User: A lysine stands beside a hydrophobic patch on my target, the methylated-DNA--[protein]-cysteine S-methyltransferase from Acidithiobacillaceae. How does my 65-residue minibinder meet it?

Target: MDSSLGFSAPVPGIVSRWRYSVASIGTLTLEFCDAALIGLSPVFGQVEELPDLPADHPVAQALVAYAAGDFEAYERCRRRLLLRVLGTPFQQQVCRALQEIPLGQIRSYGELASRLQNTPRAVGQACRRNPIAILIPCHRVLAKDGLGGYAGEREGAALSYKKLLLQHEGVWHGQA

Starting binder: QESKEEMIANLTSESIAEMEEFIRRYPKSPKGEEYFEILFDHYLKTGDYVKAMELLQKYMALLAQ

This is the structural model for those sequences.
Amino acid sequence: MDSSLGFSAPVPGIVSRWRYSVASIGTLTLEFCDAALIGLSPVFGQVEELPDLPADHPVAQALVAYAAGDFEAYERCRRRLLLRVLGTPFQQQVCRALQEIPLGQIRSYGELASRLQNTPRAVGQACRRNPIAILIPCHRVLAKDGLGGYAGEREGAALSYKKLLLQHEGVWHGQA
Amino acid sequence: QESKEEMIANLTSESIAEMEEFIRRYPKSPKGEEYFEILFDHYLKTGDYVKAMELLQKYMALLAQ
């Protein structure tokens, strides 16, 4: 079965943008096409003026459960969400593989690359382009040490956020 | 590296406030970056993800100026 929703046809629905804040995981920007979530991104600076997503929305409920550490509830909510990855077939392939990584576990880019018969560099690029943070768990794939510097770069903030998510999931980041 | 661990071990409410003020004034400096890392890691280790996120958001806003 081939998904044509990733790139082949114009999206016919109404695109809307929202924000939602959960203190322990920050403010997130959300983008929907009709009912499908197509974007979820942490905000690491000035917050765009967007309407707040209603608290009873299924995505908000999943995020609240995640932030509370109620991971059983989170996984139930997450599996019922309608997610749509807009991107190339390879982007979609990587995002599907990411969704298979259980909470509390990590993978390397090399492991994913071997599984997807591609290079770690290509997988890393796809992970950095993941449009739906948290719910598609790119944070569970550890980067090779491409250190440029800490904080002061958007990639620096992404690394700090990744560390927070992993710590929250009970995965101690060290060389383990 | 050991210096970071020593600073983390000796954190007080007063030293945290001093480091936060330094970050506010000199966010792009190497010391400002170091203080951010120390405080962020401290909040993660103590489980205070609210303060960790607040620090991250403030720091990134300062860097964007």
């Amino acid at each position: 079965m081939d998904s044509s929703l990733g790139f082949s046809a114009p999206v016919p629905g109404i695109v809307s943008r929202w924000r939602y804040s959960v203190a322990s995981i920050g403010t997130l920007t959300l983008e929907f096409c009709d009912a499908a979530l197509i974007g979820l991104s942490p905000v690491f600076g000035q917050v765009e003026e967007l309407p707040d997503l209603p608290a009873d929305h299924p995505v908000a409920q999943a995020l609240v459960a995640y932030a509370a550490g109620d991971f059983e509830a989170y996984e139930r909510c997450r599996r019922r969400l309608l997610l749509r990855v807009l991107g190339t077939p390879f982007q979609q392939q990587v995002c599907r593989a990411l969704q298979e990584i259980p909470l509390g576990q990590i993978r390397s880019y090399g492991e994913l690359a071997s599984r997807l018969q591609n290079t770690p560099r290509a997988v890393g690029q796809a992970c950095r382009r993941n449009p739906i943070a948290i719910l598609i768990p790119c944070h569970r794939v550890l980067a090779k040490d491409g250190l440029g510097g800490y904080a002061g770069e958007r990639e620096g903030a992404a690394l700090s956020y990744k560390k927070l998510l992993l710590q929250h999931e009970g995965v101690w980041h060290g060389q383990a | 590296q050991e210096s970071k661990e020593e600073m983390i071990a000796n954190l007080t409410s007063e030293s945290i406030a001093e480091m936060e003020e330094f970050i506010r004034r000199y966010p792009k400096s190497p010391k400002g970056e170091e203080y951010f890392e120390i405080l962020f890691d401290h909040y993660l280790k103590t489980g205070d993800y609210v303060k960790a996120m607040e620090l991250l958001q403030k720091y990134m806003a300062l860097l964007a100026q």

Advisor: All structures and binding effects here are predicted; none is measured. From binder helix 3, Asp41 forms a salt bridge with that lysine, Lys163, while Phe40 and Leu44 cover target Leu164. Binder helix 4 contributes Tyr49, Val50, Met53, Leu56 and Met60.

User: Binder Leu44 rests on target Lys163 and Leu164, and Leu56 on Phe44, Ala157 and Ser160. How does L44V+L56N alter recognition?

Advisor: Predicted recognition worsens sharply, and no reliable pose emerges. Shortening one leucine and making the other polar probably weakens hydrophobic packing, though their effects cannot be separated. The start remains the working design.

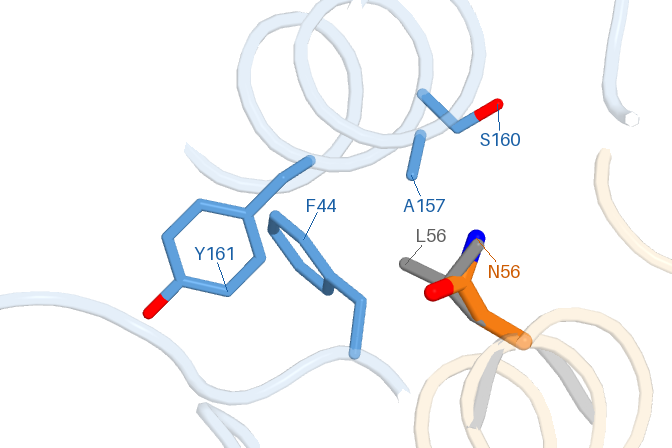
L56N laid onto the earlier pose near target Phe44, Ala157 and Ser160, with the old side chain gray, the new orange and target residues blue. Each close-up shows one of several predicted models, with close polar atoms joined by dashes; the discussion ignores those that don't recur across predictions.

User: Tyr49 touches target Ser24, Leu164, Gln167 and His168. If I introduce Y49F, does binding go down?

Advisor: No, predicted binding goes up, and this becomes the working design. Phe49 keeps all those partners except Leu164, suggesting that the ring serves here without its hydroxyl.

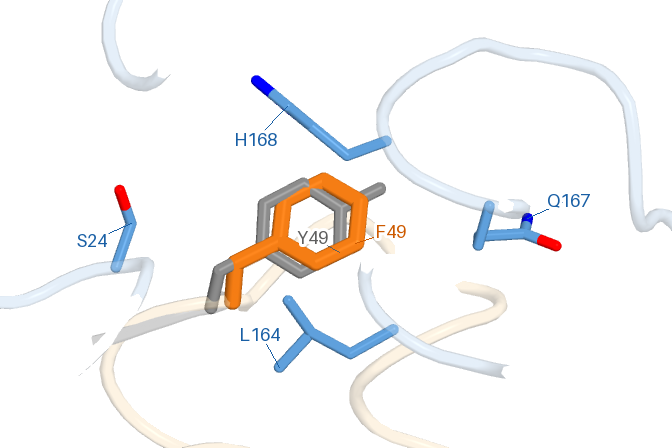
Y49F among target Ser24, Leu164, Gln167 and His168.

User: Alongside Phe49's contacts, Ala52 grazes target Leu164 and Ala61 grazes target Phe44. Which way does affinity move with F49Y+A52S+A61S?

Advisor: Steeply downward, in the prediction. Tyr49 lacks the His168 contact, Ser52 still grazes Leu164, and Ser61 has no steady partner. Hydroxyls may be costly beside hydrophobic surface, but no single replacement can be blamed.

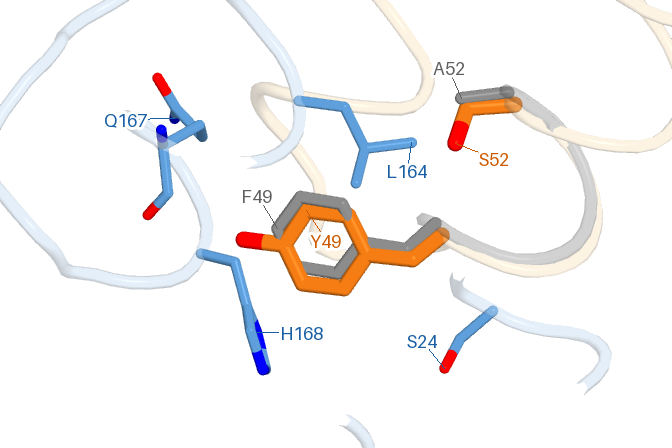
F49Y+A52S near target Ser24, Leu164, Gln167 and His168.

User: Met60 lies against target Phe44 and Ala157. I'm planning M60Q. What happens to binding?

Advisor: Predicted binding decreases, so methionine stays. Gln60 reaches the same residues, but its polar amide probably suits a phenyl ring and a methyl group less well.

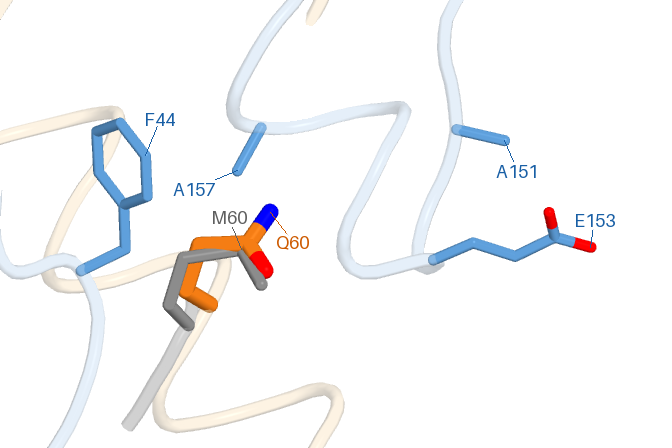
M60Q beside target Phe44 and Ala157.

User: Phe49 meets target Ser24, Gln167 and His168, while Val50 meets Ala23 and Ser24. Is F49N+V50Y a gain-of-binding design?

Advisor: No, it is predicted to lose heavily. Asn49 keeps Ser24 and hydrogen-bonds to Gln167, while Tyr50 touches only Ala23. The new bond apparently cannot repay the lost packing.

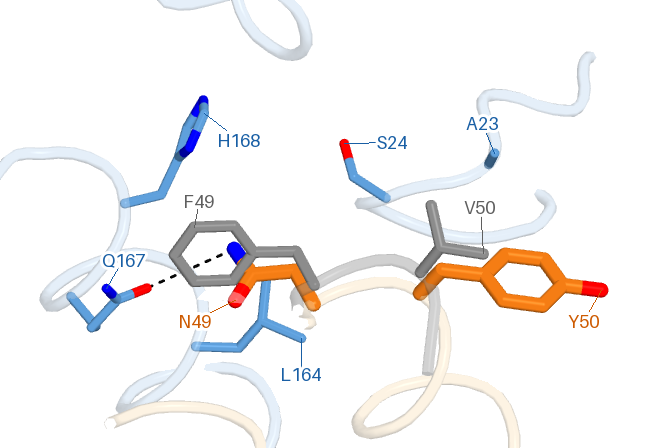
F49N+V50Y near target Ala23, Ser24 and Gln167.

User: Lys4 has no steady partner, and Gln57 hydrogen-bonds to the backbone of target Val43. Up, down or flat: how does K4H+Q57N affect binding?

Advisor: Up, by prediction, and both replacements are kept. His4 makes no lasting contact here, while Asn57 bonds to the backbone of target Gly45. The shorter amide may fit that loop better, although its effect is not isolated.

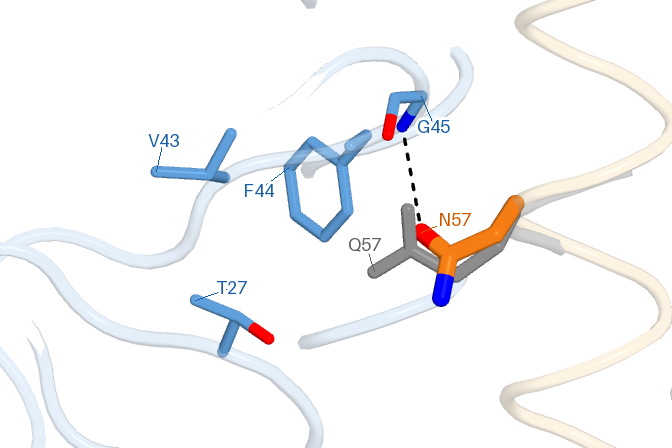
Q57N beside target Val43, Phe44 and Gly45.

User: Binder Met7, Glu34 and Gly47 have no stable hold on the target. How does M7E+E34K+G47R alter recognition?

Advisor: Modelled recognition improves, giving a new working design. Arg47, in a loop, hydrogen-bonds to the backbone of target Gln167, and binder Asp41 and Leu44 now reach target Trp172. This wider footprint may explain the gain, though Glu7 and Lys34 could help indirectly.

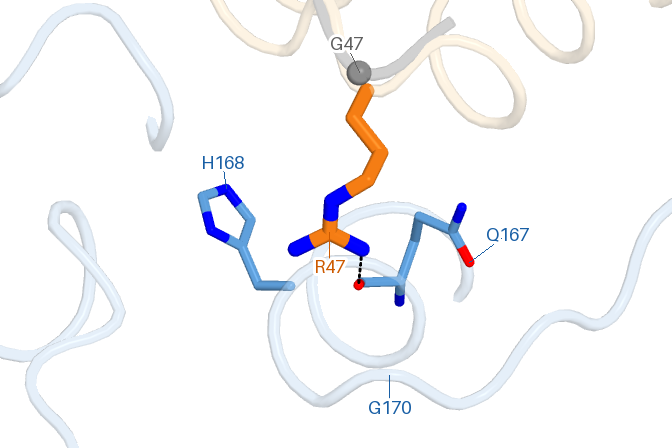
G47R near target Gln167, His168 and Gly170.

User: Glu54 and Ala61 currently lack steady contacts, while Met60 covers target Phe44 and Ala157. Where does affinity move with E54A+M60Q+A61I?

Advisor: Predicted affinity stays about level, so the working design stands. Gln60 keeps both partners and Ile61 reaches target Gly45. That extra packing may offset the glutamine's cost.

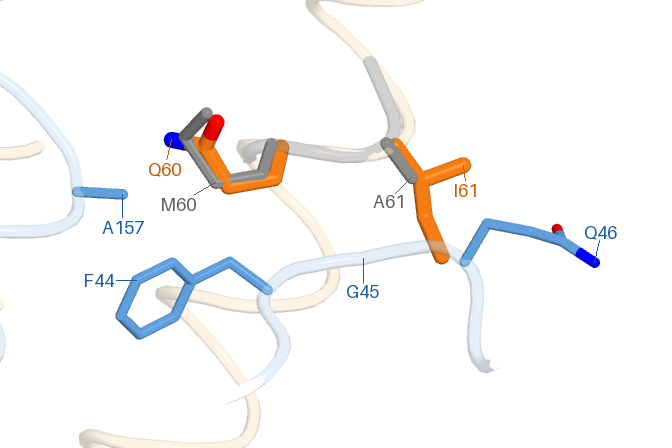
M60Q+A61I near target Phe44, Gly45 and Ala157.

User: Phe36 only brushes target Ser160, and Met60 still covers Phe44 and Ala157. What happens with F36Y+M60Q?

Advisor: Computed binding falls greatly, leaving no dependable pose. M60Q is unfavorable alone and Tyr36 seems to compound it, but there are no contacts to show how.

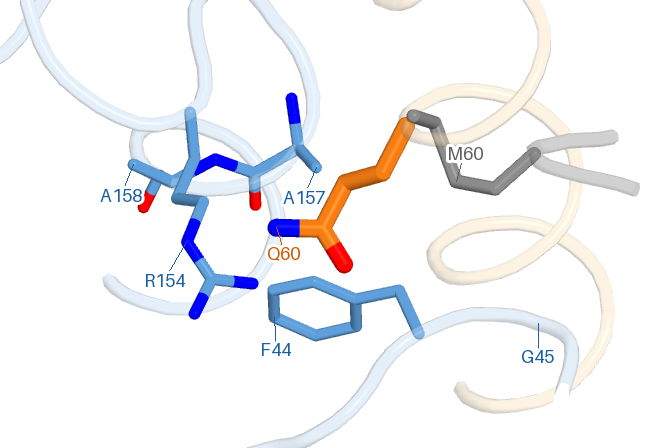
M60Q laid onto the earlier pose near target Phe44 and Ala157.

User: Asp41 engages target Lys163, Trp172 and the Gln175 backbone. Lys45 leans on Trp172, and Met53 on Ile25, Gly26, Tyr161 and Leu164. Does D41M+K45W+M53F count as a gain?

Advisor: No, the predicted loss is large. The binder shifts to another surface, with Met41 on target Phe7 and Thr88, Trp45 on Gln91 and Arg129, and Phe53 on Val15, Cys33 and Leu86. Removing the salt bridge while adding bulk plausibly spoils the original fit.

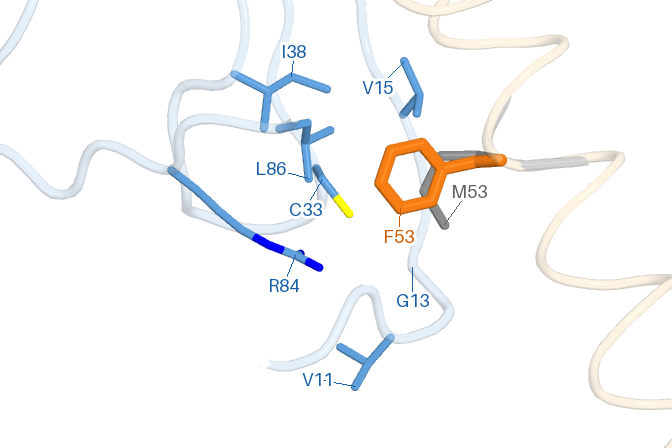
M53F near target Val15, Cys33 and Leu86, with the old binder laid onto the new pose.

User: Binder His42 has no regular target partner. Up, down or flat for H42Y?

Advisor: Essentially flat in the prediction, and it is not adopted. Tyr42 also stays out of the interface, which probably explains the indifference.

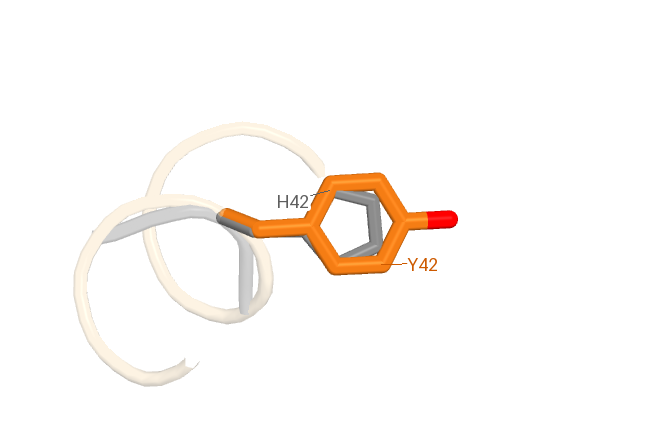
H42Y, with no target residue close enough to draw.

User: Phe36 skims target Ser160, and Lys45 rests on target Trp172. How does F36Y+K45A alter recognition?

Advisor: Predicted recognition is about unchanged, so neither is carried forward. Tyr36 hydrogen-bonds to Ser160, while Ala45 leaves Trp172 and just reaches target Gln167. Gain and loss may cancel, and Tyr36 appears tolerable in this setting.

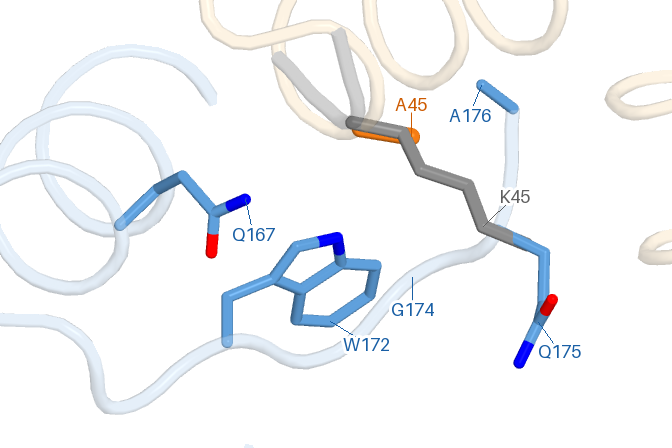
K45A near target Gln167 and Trp172.

User: Leu39 and Glu54 lack lasting contacts, and Lys45 again rests on target Trp172. If I introduce L39A+K45A+E54A, does binding go down?

Advisor: No, it is predicted to rise, and this becomes the working design. Ala45 touches Trp172, although binder Leu44 no longer does. Binder Glu5 now meets that ring and hydrogen-bonds to target Gln167. The small, helix-favoring alanines may let helix 1 settle closer, but the credit belongs to the set.

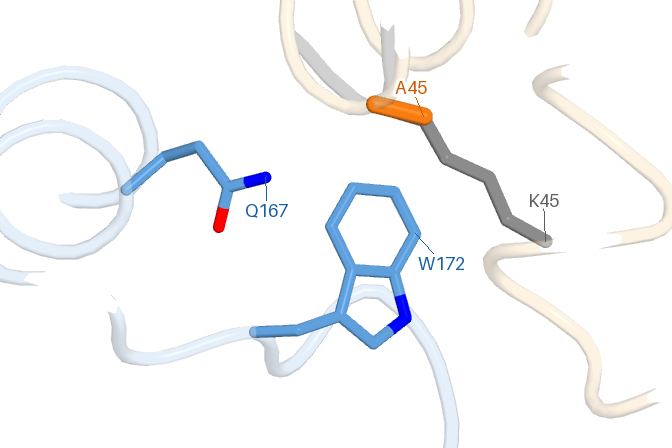
K45A beside target Gln167 and Trp172.

User: Phe49 contacts target Ser24, Gln167 and His168; Val50 contacts Ala23 and Ser24; Met53 spans Ser24 to Gly26, Tyr161 and Leu164. Which way does affinity move with F49Y+V50S+M53W?

Advisor: Downward, as modelled. Tyr49 adds Leu164 and a bond to the Gln167 backbone, and Trp53 adds target Phe44. However, Ser50 and Trp53 lose Ser24, and binder Phe40 loses Leu164. The bulky indole may displace its neighbors, so new contacts need not mean a better fit.

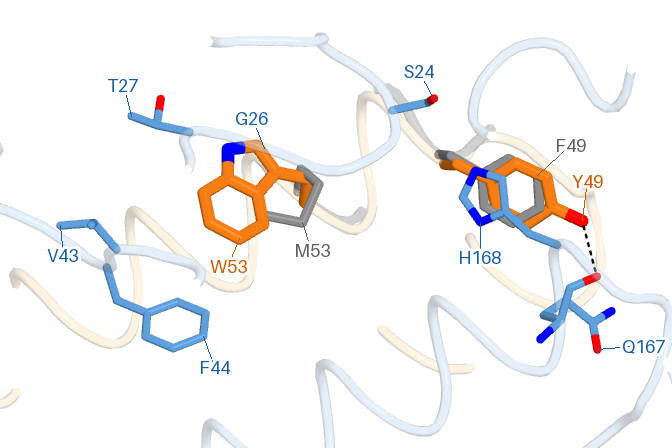
M53W+F49Y among target Ser24, Gly26, Phe44 and Gln167.

User: Glu5 engages target Gln167 and Trp172, Asp41 engages Lys163 and Trp172, and Leu56 covers Phe44, Ala157 and Ser160. What happens with E5F+D41Q+L56W?

Advisor: Expected binding drops sharply, with no trustworthy pose. Likely causes include losing both acidic side chains' polar interactions and crowding a space that accommodates leucine.

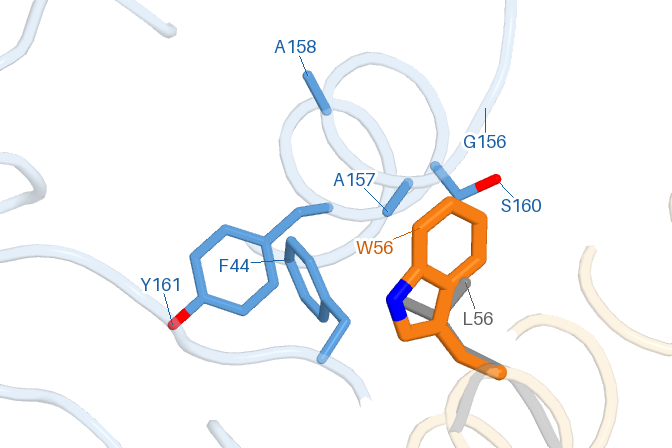
L56W laid onto the earlier pose near target Phe44, Ala157 and Ser160.

User: Asp41 pairs with target Lys163 and touches Trp172, while Val50 sits on Ala23 and Ser24. Should D41N+V50L be considered a gain?

Advisor: No, predicted binding is far weaker. Asn41 merely brushes Lys163, and Leu50 keeps only Ala23. Binder Phe49 gains target Leu164, but Glu5 loses both partners and Leu44 loses Gln167. A neutral amide cannot form the salt bridge, a plausible cause, though Leu50 may share responsibility.

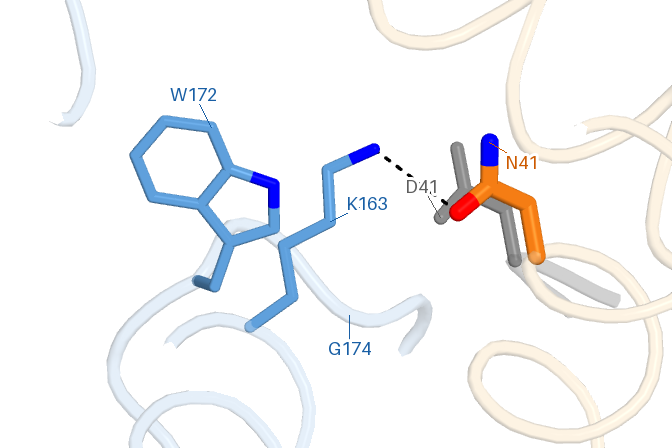
D41N beside target Lys163 and Trp172.

User: Gln1 and Ala54 have no steady partners, while Glu5 bonds to target Gln167 and touches Trp172. Up, down or flat for Q1S+E5A+A54E?

Advisor: Roughly flat, by prediction, so the working design stays. Ala5 retains Trp172, while Ser1 and Glu54 remain unengaged. The lost hydrogen bond seems to matter little.

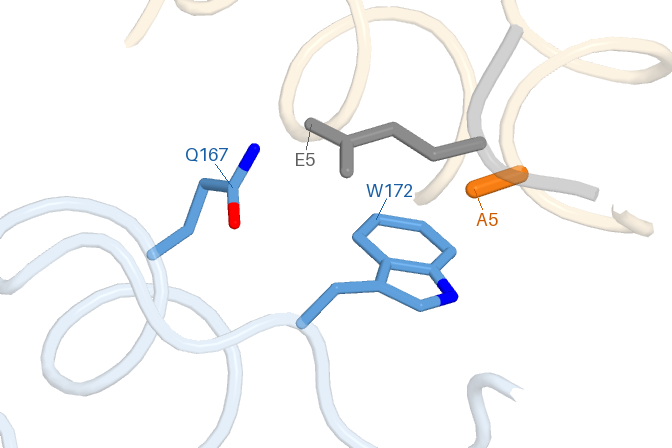
E5A near target Gln167 and Trp172.

User: Glu5 has those same partners, Phe40 covers target Ser160 and Leu164, and Asp41 holds Lys163 and Trp172. How does E5H+F40K+D41N alter recognition?

Advisor: Predicted recognition worsens greatly, and no convincing pose remains. Lys40 would put a positive charge on hydrophobic surface near target Lys163 just as the balancing acid disappears, probably a poor combination.

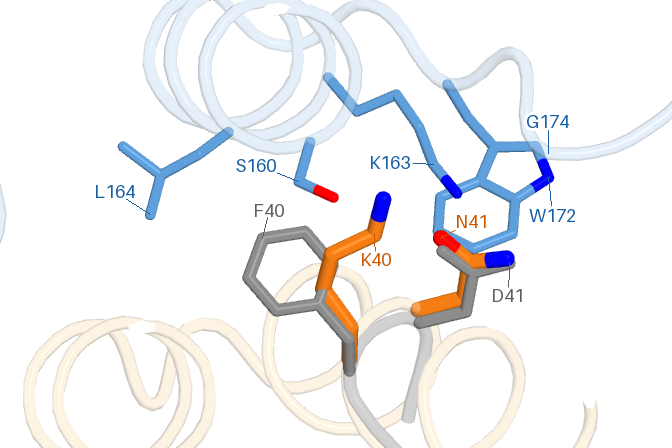
F40K+D41N laid onto the earlier pose near target Ser160, Lys163 and Leu164.

User: Which design is best overall?

Advisor: The one carrying K4H+M7E+E34K+L39A+K45A+G47R+Y49F+E54A+Q57N. It is predicted to bind far better than the start, with a confidently modelled interface.

Final binder: QESHEEEIANLTSESIAEMEEFIRRYPKSPKGEKYFEIAFDHYLATRDFVKAMALLNKYMALLAQ

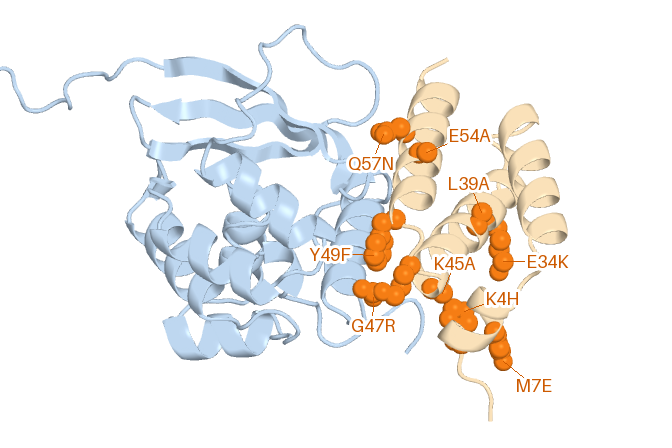
The final complex, with the target pale blue, the binder pale orange and side chains that differ from the start as orange spheres.

User: What does this target want from a binder?

Advisor: The predictions favor a hydrophobic center: binder Phe40, Leu44 and Met53 around target Leu164, with Leu56 and Met60 against target Phe44 and Ala157. Beside it, they favor phenylalanine at binder position 49, compact Val50 against target Ala23 and Ser24, and acidic Asp41 facing target Lys163.

At the rim, the favored designs bond to target backbone through Arg47 and, when first introduced, Asn57. Binder His4, Glu5, Asp41 and Ala45 gather around target Trp172, though alanine also serves at position 5.

The predictions disfavor polar or much bulkier side chains in the center, and every design that removes Asp41's charge. Among interface positions, only Y49F and M60Q are tested alone, so the other preferences are inferred from combined replacements.